# Shaping a nanobody against the thioesterase PaaI

The starting design was a nanobody (VHH) modelled across a patch of helices and strands on the acyl-coenzyme A thioesterase PaaI from Escherichia coli.

Target sequence: SHKAWQNAHAMYENDACAKALGIDIISMDEGFAVVTMTVTAQMLNGHQSCHGGQLFSLADTAFAYACNSQGLAAVASACTIDFLRPGFAGDTLTATAQVRHQGKQTGVYDIEIVNQQQKTVALFRGKSHRIGGTITGEA

Starting design: QVQLVETGGGLVQPGGSLRLSCTASGFFISLTTMNWVRQAPGKGLEWLSGIRSSDDIGYYADSVKGRFTISRDNAKNTLYLQMNSLQPDDTAVYFCARLVNPGIPSPHAYWGQGTQVTVSS

Here is the predicted structure of the unmutated complex.
Amino acid sequence: SHKAWQNAHAMYENDACAKALGIDIISMDEGFAVVTMTVTAQMLNGHQSCHGGQLFSLADTAFAYACNSQGLAAVASACTIDFLRPGFAGDTLTATAQVRHQGKQTGVYDIEIVNQQQKTVALFRGKSHRIGGTITGEA
Amino acid sequence: QVQLVETGGGLVQPGGSLRLSCTASGFFISLTTMNWVRQAPGKGLEWLSGIRSSDDIGYYADSVKGRFTISRDNAKNTLYLQMNSLQPDDTAVYFCARLVNPGIPSPHAYWGQGTQVTVSS
């Protein structure tokens, strides 16, 4: 939606983490976000697979854009991740965030990371907490 | 709905210049990597240039480096390709595209309809 994209635009402007990881925002709707990242050599652990922390950051980015998509400022309060398949240098990873429940203050979101072969790399669940105020400063 | 509309193609003499434009709707080009790709008659797709969301640095295929310049105007949600020193083998349909990774199919990739560039004396 237009509102979801406006909130994503405002968030991305100062999102140093997403920029440093090379994360693109490719789809937005209310309670929904799709983001992508290419695994670089600097993201690899000692076993030559994508570091779990980098997978977490990708999923958390998708989560953040989804839970802020309606404009009410929200932060993560709890997150869990299951690592199901390794990522490798050169892989294009796609994280899709989808709201499961949104109350007045607390939301629950599921995020799936897939690779370029559409195989699941990780599953993530985030609990959001609305902190008051808006993303853009508009009503 | 996502829409990409290319303009600026046409007939130009060898050595000439053209500027292609691509106006996007349904998303912000500043948040994603944008690309130019061409298809010459009877040939496959050739990636030419990209500009990433994380910086404003243009990336180029060797075949066009030094002659073509990618840029964008985020306020107008418009991507540009300045093409200089055009030669007959630059004749092609030129597409702007939002690609997840060039050369890798994705359900999130989106293409414009293309604009014809013809270079002939």
């Amino acid at each position: 939606s237009h509102k979801a994209w406006q909130n994503a635009h405002a968030m991305y402007e100062n999102d140093a983490c997403a920029k440093a990881l090379g994360i693109d925002i490719i789809s937005m709707d209310e309670g929904f976000a799709v983001v992508t990242m290419t695994v670089t050599a600097q993201m690899l652990n000692g076993h030559q697979s994508c570091h779990g922390g980098q997978l977490f950051s990708l999923a958390d980015t998708a989560f953040a854009y989804a839970c802020n998509s309606q404009g009410l400022a929200a932060v993560a309060s709890a997150c869990t991740i299951d690592f199901l398949r390794p990522g490798f240098a050169g892989d294009t990873l796609t994280a899709t965030a989808q709201v499961r429940h949104q109350g007045k203050q607390t939301g629950v979101y599921d995020i799936e990371i897939v690779n370029q072969q559409q195989k699941t790399v990780a599953l993530f669940r985030g609990k959001s907490h609305r902190i008051g105020g808006t993303i853009t400063g508009e009503a | 709905q996502v829409q990409l509309v290319e303009t600026g193609g046409g007939l130009v003499q060898p050595g000439g210049s053209l500027r292609l434009s691509c106006t996007a709707s349904g998303f912000f080009i500043s948040l994603t990597t944008m690309n130019w790709v061409r298809q010459a008659p009877g040939k496959g797709l050739e990636w030419l240039s990209g500009i990433r969301s994380s910086d404003d640095i243009g990336y180029y295929a060797d075949s066009v480096k030094g002659r073509f310049t990618i840029s964008r105007d985020n306020a107008k949600n418009t991507l540009y390709l300045q093409m200089n020193s055009l030669q007959p083998d630059d004749t092609a349909v030129y597409f702007c595209a939002r690609l997840v990774n060039p050369g890798i199919p994705s359900p999130h990739a989106y293409w414009g309809q293309g604009t014809q560039v013809t270079v002939s004396s």

Every structure and every change in binding was a computed prediction, not a measurement. Residues are numbered sequentially along each chain, without an antibody scheme.

CDR1 lay along the target's N-terminal helix, with binder F27 against target W5 and binder F28 across target W5, Q6 and H9. Binder L31 nestled among target W5, A8, H9, Y12 and I25, forming a backbone-to-backbone hydrogen bond with I25, a strand residue. On that strand, target D24 touched binder T32 and hydrogen-bonded to binder T33. CDR2 met target Y12, D24 and K19. In CDR3, R98 lay against target I26 and hydrogen-bonded to its backbone, while the rest of the loop reached toward target V34, T36, T92 and Q116.

Each mutant was compared with its parent, the best design up to that point.

## CDR2 and the helical face

G26V/S53A/N101G ranked higher than the starting design and became the parent. Binder S53 had hydrogen-bonded to target Y12 and D24, whereas alanine simply rested against the tyrosine. In CDR1, position 26 lost its backbone hydrogen bond to target W5 and only grazed it. In CDR3, G101 gave up the asparagine's hydrogen bond and most of its contact with target T92. Polar groups must shed water to pair at an interface, so these bonds may have been worth little, although no single mutation could be credited.

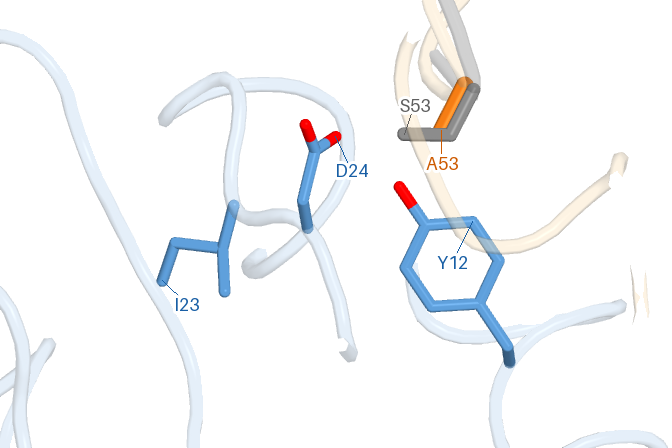
Binder mutation S53A beside target Y12, I23 and D24, with the old side chain gray, the new one orange and the target's residues blue. Dashes in these pictures mark polar contacts in a single prediction; the text counts only contacts that most of the models share.

D55G/I57T/S106N probably ranked lower and was not kept. Positions 55 and 57 in CDR2 and 106 in CDR3 had no lasting contact with the target before or after. Binder V26 settled against target W5, but the contacts did not explain the likely decline.

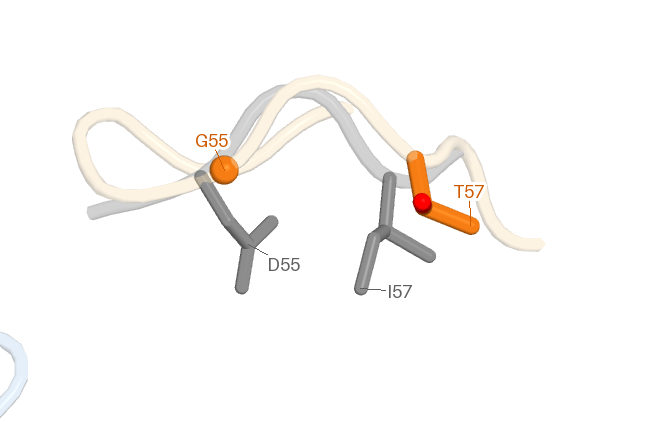
Binder mutations D55G and I57T, with no target residue near enough to be drawn.

With F27L/S54N the modelled interface deteriorated, and the parent was retained. Binder L27 still lay against target W5. Binder N54 kept the serine's contact with target K19 and added a hydrogen bond to its backbone, while other binder residues gained contacts with target H2, W5 and S27. Leucine may have been a poorer partner for tryptophan than an aromatic ring, or asparagine may have fitted less comfortably than serine. Either way, extra contacts did not guarantee a higher rank.

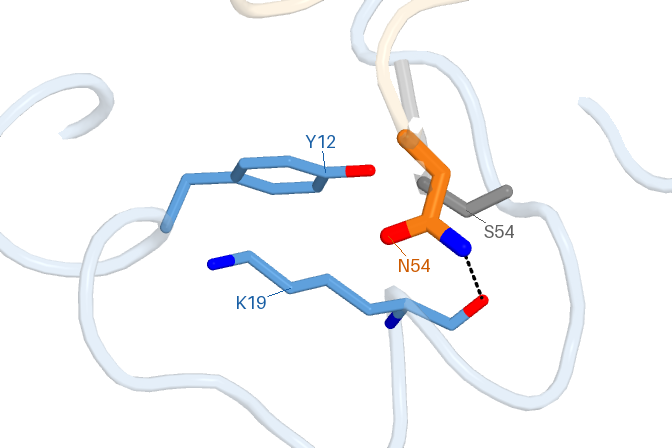
Binder mutation S54N with target Y12 and K19.

## CDR1 and its neighbours around target W5 and Y12

F27G/F28L/L31F/R98F ranked far lower and was discarded. The binder could no longer be placed reliably, so only the old contacts offered clues. The mutations removed both aromatic rings that had lain against target W5, enlarged the leucine seated between helix and strand, and replaced the arginine bonded to target I26 with a side chain unable to donate a hydrogen bond. Any of these could have contributed.

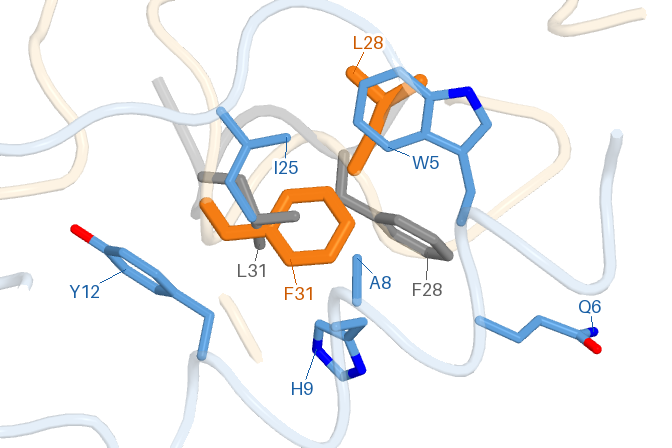
Binder mutations L31F and F28L with target W5, Q6, A8, H9, Y12 and I25.

V26G/A53S/D56G/I57D was predicted to be neutral, leaving the parent in place. The restored binder S53 regained its hydrogen bonds to target Y12 and D24, and binder G26 brushed target W5 as valine had. CDR2 positions 56 and 57 remained without steady contacts, while binder I104 picked up target Q117. Recovering the serine's bonds thus brought no evident gain in this combination.

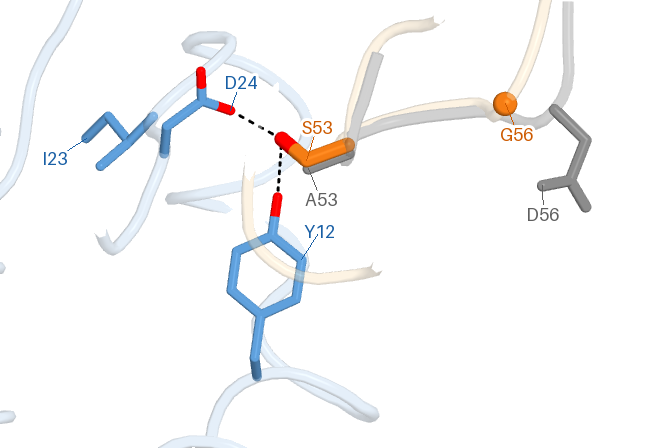
Binder mutations A53S and D56G with target Y12, I23 and D24.

The modelled interface deteriorated sharply with V26I/F27L/L31F/T33Y, which was dropped. No dependable binding geometry emerged. In the parent, binder positions 26 and 27 had faced target W5, and binder T33 had held target D24 through both backbone and side chain. Tyrosine carries its hydroxyl much farther out than threonine does, and phenylalanine may have overfilled the space at binder position 31. L31F had now appeared in two large losses, but always with other mutations.

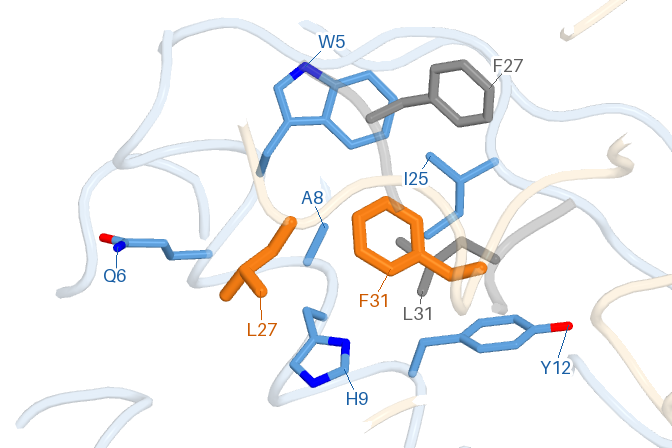
Binder mutations L31F and F27L with target W5, Q6, A8, H9, Y12 and I25.

V26G/D56G ranked about level with the parent and was not adopted. Where valine had only skimmed target W5, glycine recovered the backbone hydrogen bond. Binder position 56 still had no steady partner. Elsewhere, binder A53 lost its contact with target Y12, and binder I104 gained one with target Q117. Valine at position 26 therefore seemed dispensable. Together with the neutral mutant that restored S53, this hinted that N101G lay behind the earlier gain, though it was never tested alone.

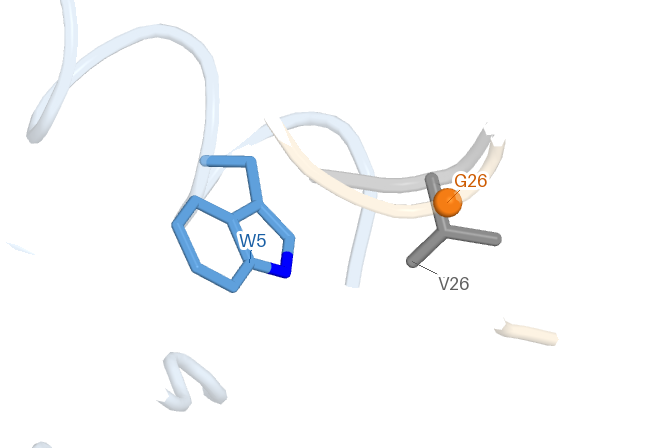
Binder mutation V26G beside target W5.

## CDR3 and the target's strands

D55G/P105N/S106N left the ranking essentially unchanged, and the parent stayed. None of these positions had engaged the target, and afterwards only binder N106 did, faintly, at target Q118. Binder V26 closed on target W5 and binder S54 bonded to the backbone of target K19, with no net predicted benefit.

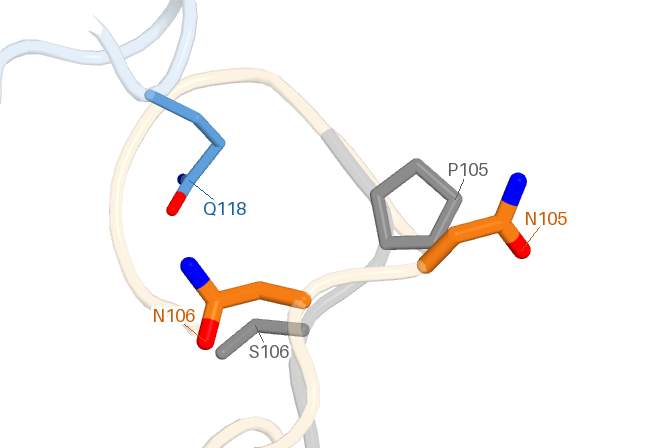
Binder mutations S106N and P105N with target Q118.

V26I/V100L was predicted to be deleterious and was set aside. Both larger side chains firmed up marginal contacts, the binder's new isoleucine with target W5 and its new leucine with target I26. However, position 100 no longer skimmed target T36, and binder H108 lost target V34 while binder I104 gained target T92. The added bulk may have shifted CDR3 on the strands, although the two mutations were not separated.

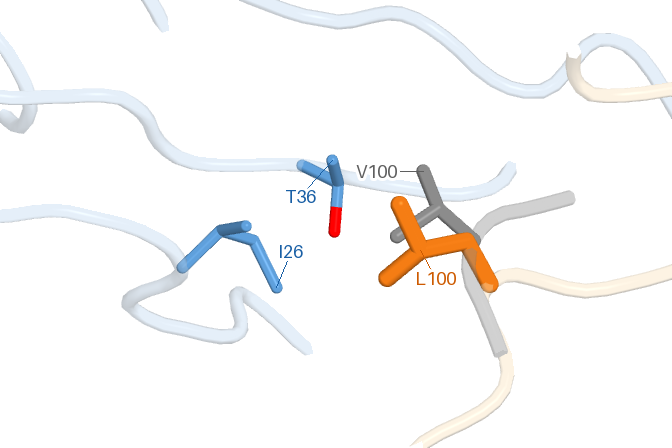
Binder mutation V100L with target I26 and T36.

T33S/P102G/P105N/S106N ranked lower and was not carried forward. Binder S33 preserved the backbone and side-chain hydrogen bonds to target D24. Binder position 102 traded a glancing contact with target T92 for one with target Q116, and positions 105 and 106 had no stable partners. With the contacts so similar, the cause was unclear. Threonine's methyl group may have helped orient its hydroxyl, or removing the prolines may have loosened CDR3 in this background.

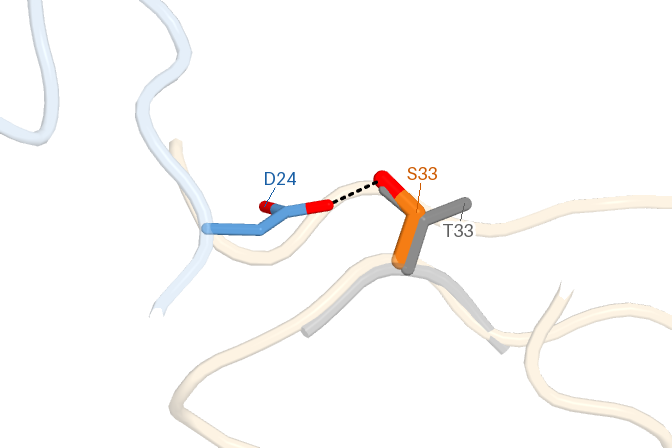
Binder mutation T33S beside target D24.

G103D/P105N ranked slightly higher and became the new parent. Neither CDR3 position touched the target consistently before or after, so any effect was presumably indirect, perhaps through loop shape or charge.

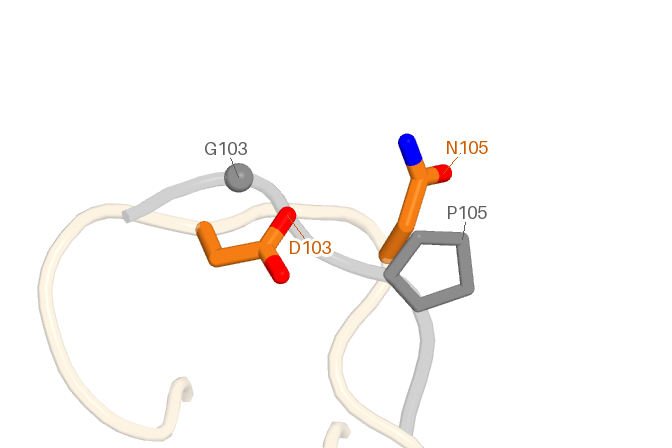
Binder mutations G103D and P105N, with no target residue close enough to appear.

With I29V/D56G/P102G/S106N the modelled interface improved, and all four mutations passed into the parent. Binder position 102 lost its faint contact with target T92, while positions 29, 56 and 106, one in each CDR, had no steady contacts in either design. Direct contacts did not account for the gain. P102G and S106N had earlier belonged to a lower-ranking mutant, a reminder that a combination's outcome cannot be assigned to each member.

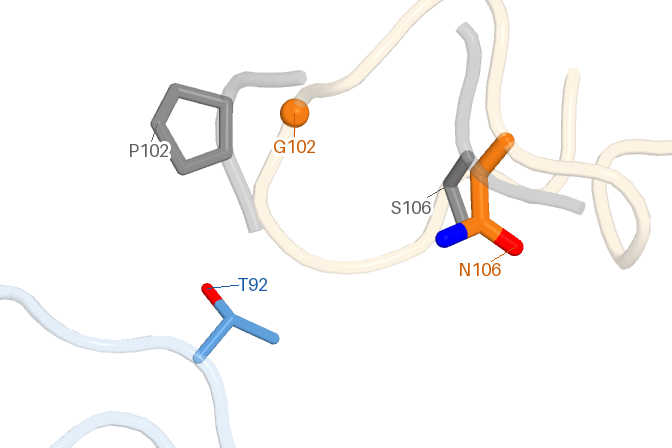
Binder mutations P102G and S106N with target T92.

## The junction of helix and strand

F28Q/L31I/A53K was predicted to be strongly deleterious and was rejected. Its placement on the target was too uncertain to interpret. In the parent, binder F28 had covered target W5 and H9, binder L31 had bridged helix and strand, and binder A53 had rested on target Y12. Glutamine replaced an aromatic surface with a polar one, isoleucine moved the side-chain branch nearer the backbone, and lysine put a long, charged chain where a methyl group had been. Each was a plausible misfit.

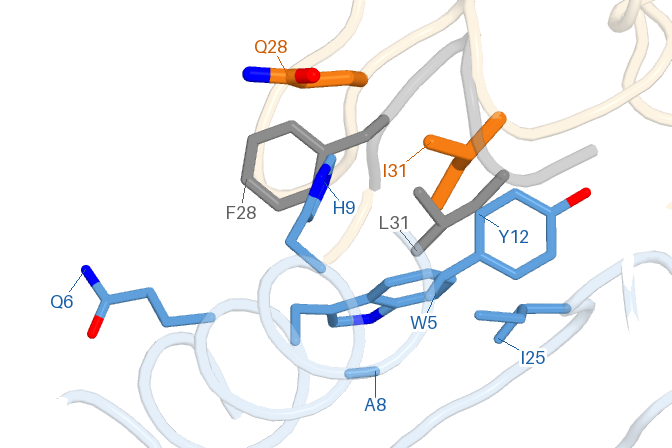
Binder mutations L31I and F28Q with target W5, Q6, A8, H9, Y12 and I25.

A53L/S54D/R98L ranked far below the parent and was abandoned. These binder positions had met target Y12, K19 and I26, respectively, but the mutant gave no trustworthy arrangement. Leucine may have been too large at position 53, where alanine and serine had both fitted, and at position 98 it could not supply arginine's hydrogen bond. An aspartate near target K19 might have seemed attractive, but it did not rescue the combination.

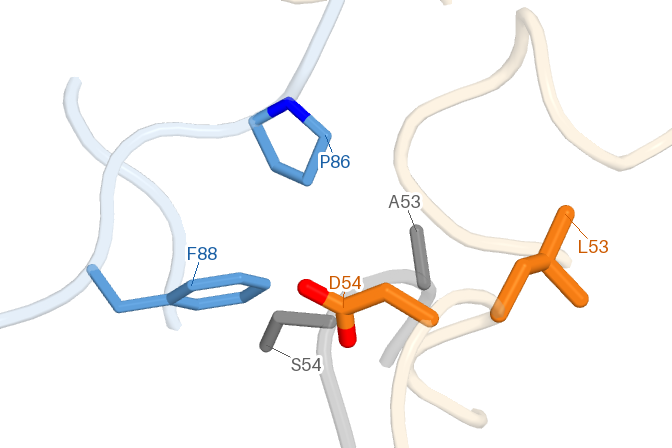
Binder mutations S54D and A53L, with the old binder laid onto the new pose and target P86 and F88 drawn.

T33S/I57T ranked lower, so the parent was kept. Serine again maintained the hydrogen bonds to target D24, and binder position 57 still had no steady contact, but binder A53 lost its hold on target Y12. Both mutants containing T33S had ranked lower, suggesting that threonine offered more than its hydroxyl. This remained an inference, since I57T had also appeared in a probable decline.

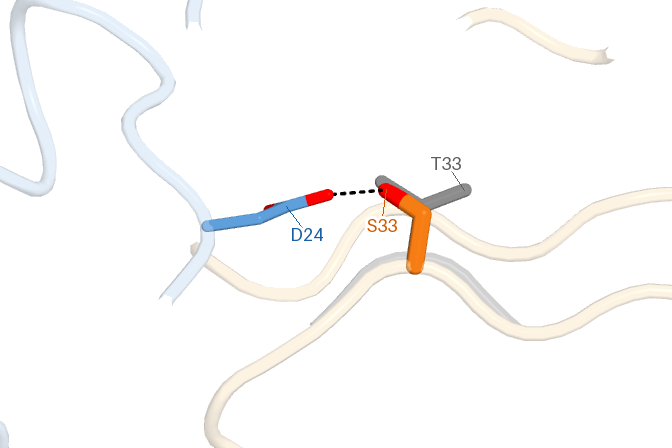
Binder mutation T33S with target D24.

## The whole interface

The best design overall came from the I29V/D56G/P102G/S106N mutant. Relative to the start it carried G26V/I29V/S53A/D56G/N101G/P102G/G103D/P105N/S106N, and it ranked far higher, with a confidently predicted interface.

Final design: QVQLVETGGGLVQPGGSLRLSCTASVFFVSLTTMNWVRQAPGKGLEWLSGIRASDGIGYYADSVKGRFTISRDNAKNTLYLQMNSLQPDDTAVYFCARLVGGDINNPHAYWGQGTQVTVSS

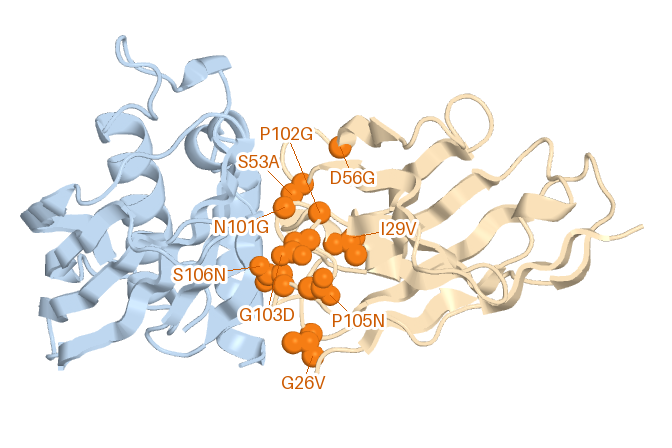
The whole final complex, with the target pale blue, the binder pale orange and the side chains that differ from the start as orange spheres.

The predictions favored preserving the CDR1 core: aromatic side chains at binder positions 27 and 28 against target W5, with the latter also covering H9; leucine at 31 between the helix and target I25; and threonines at 32 and 33 beside target D24. They also favored small residues at binder positions 53 and 54, facing target Y12 and K19. Arginine at binder position 98 bonded to the backbone of target I26, with binder V100 and H108 resting against the same residue.

Because mutations always came in groups, these individual preferences were inferred. The combinations to avoid stripped the aromatic rings, reshaped binder L31, replaced binder T33 or R98, or added bulk at positions 53, 54 or 100. Extra hydrogen bonds were no reliable guide. The predicted gains came from keeping the core intact while adjusting the surrounding loops, often at positions with little or no target contact.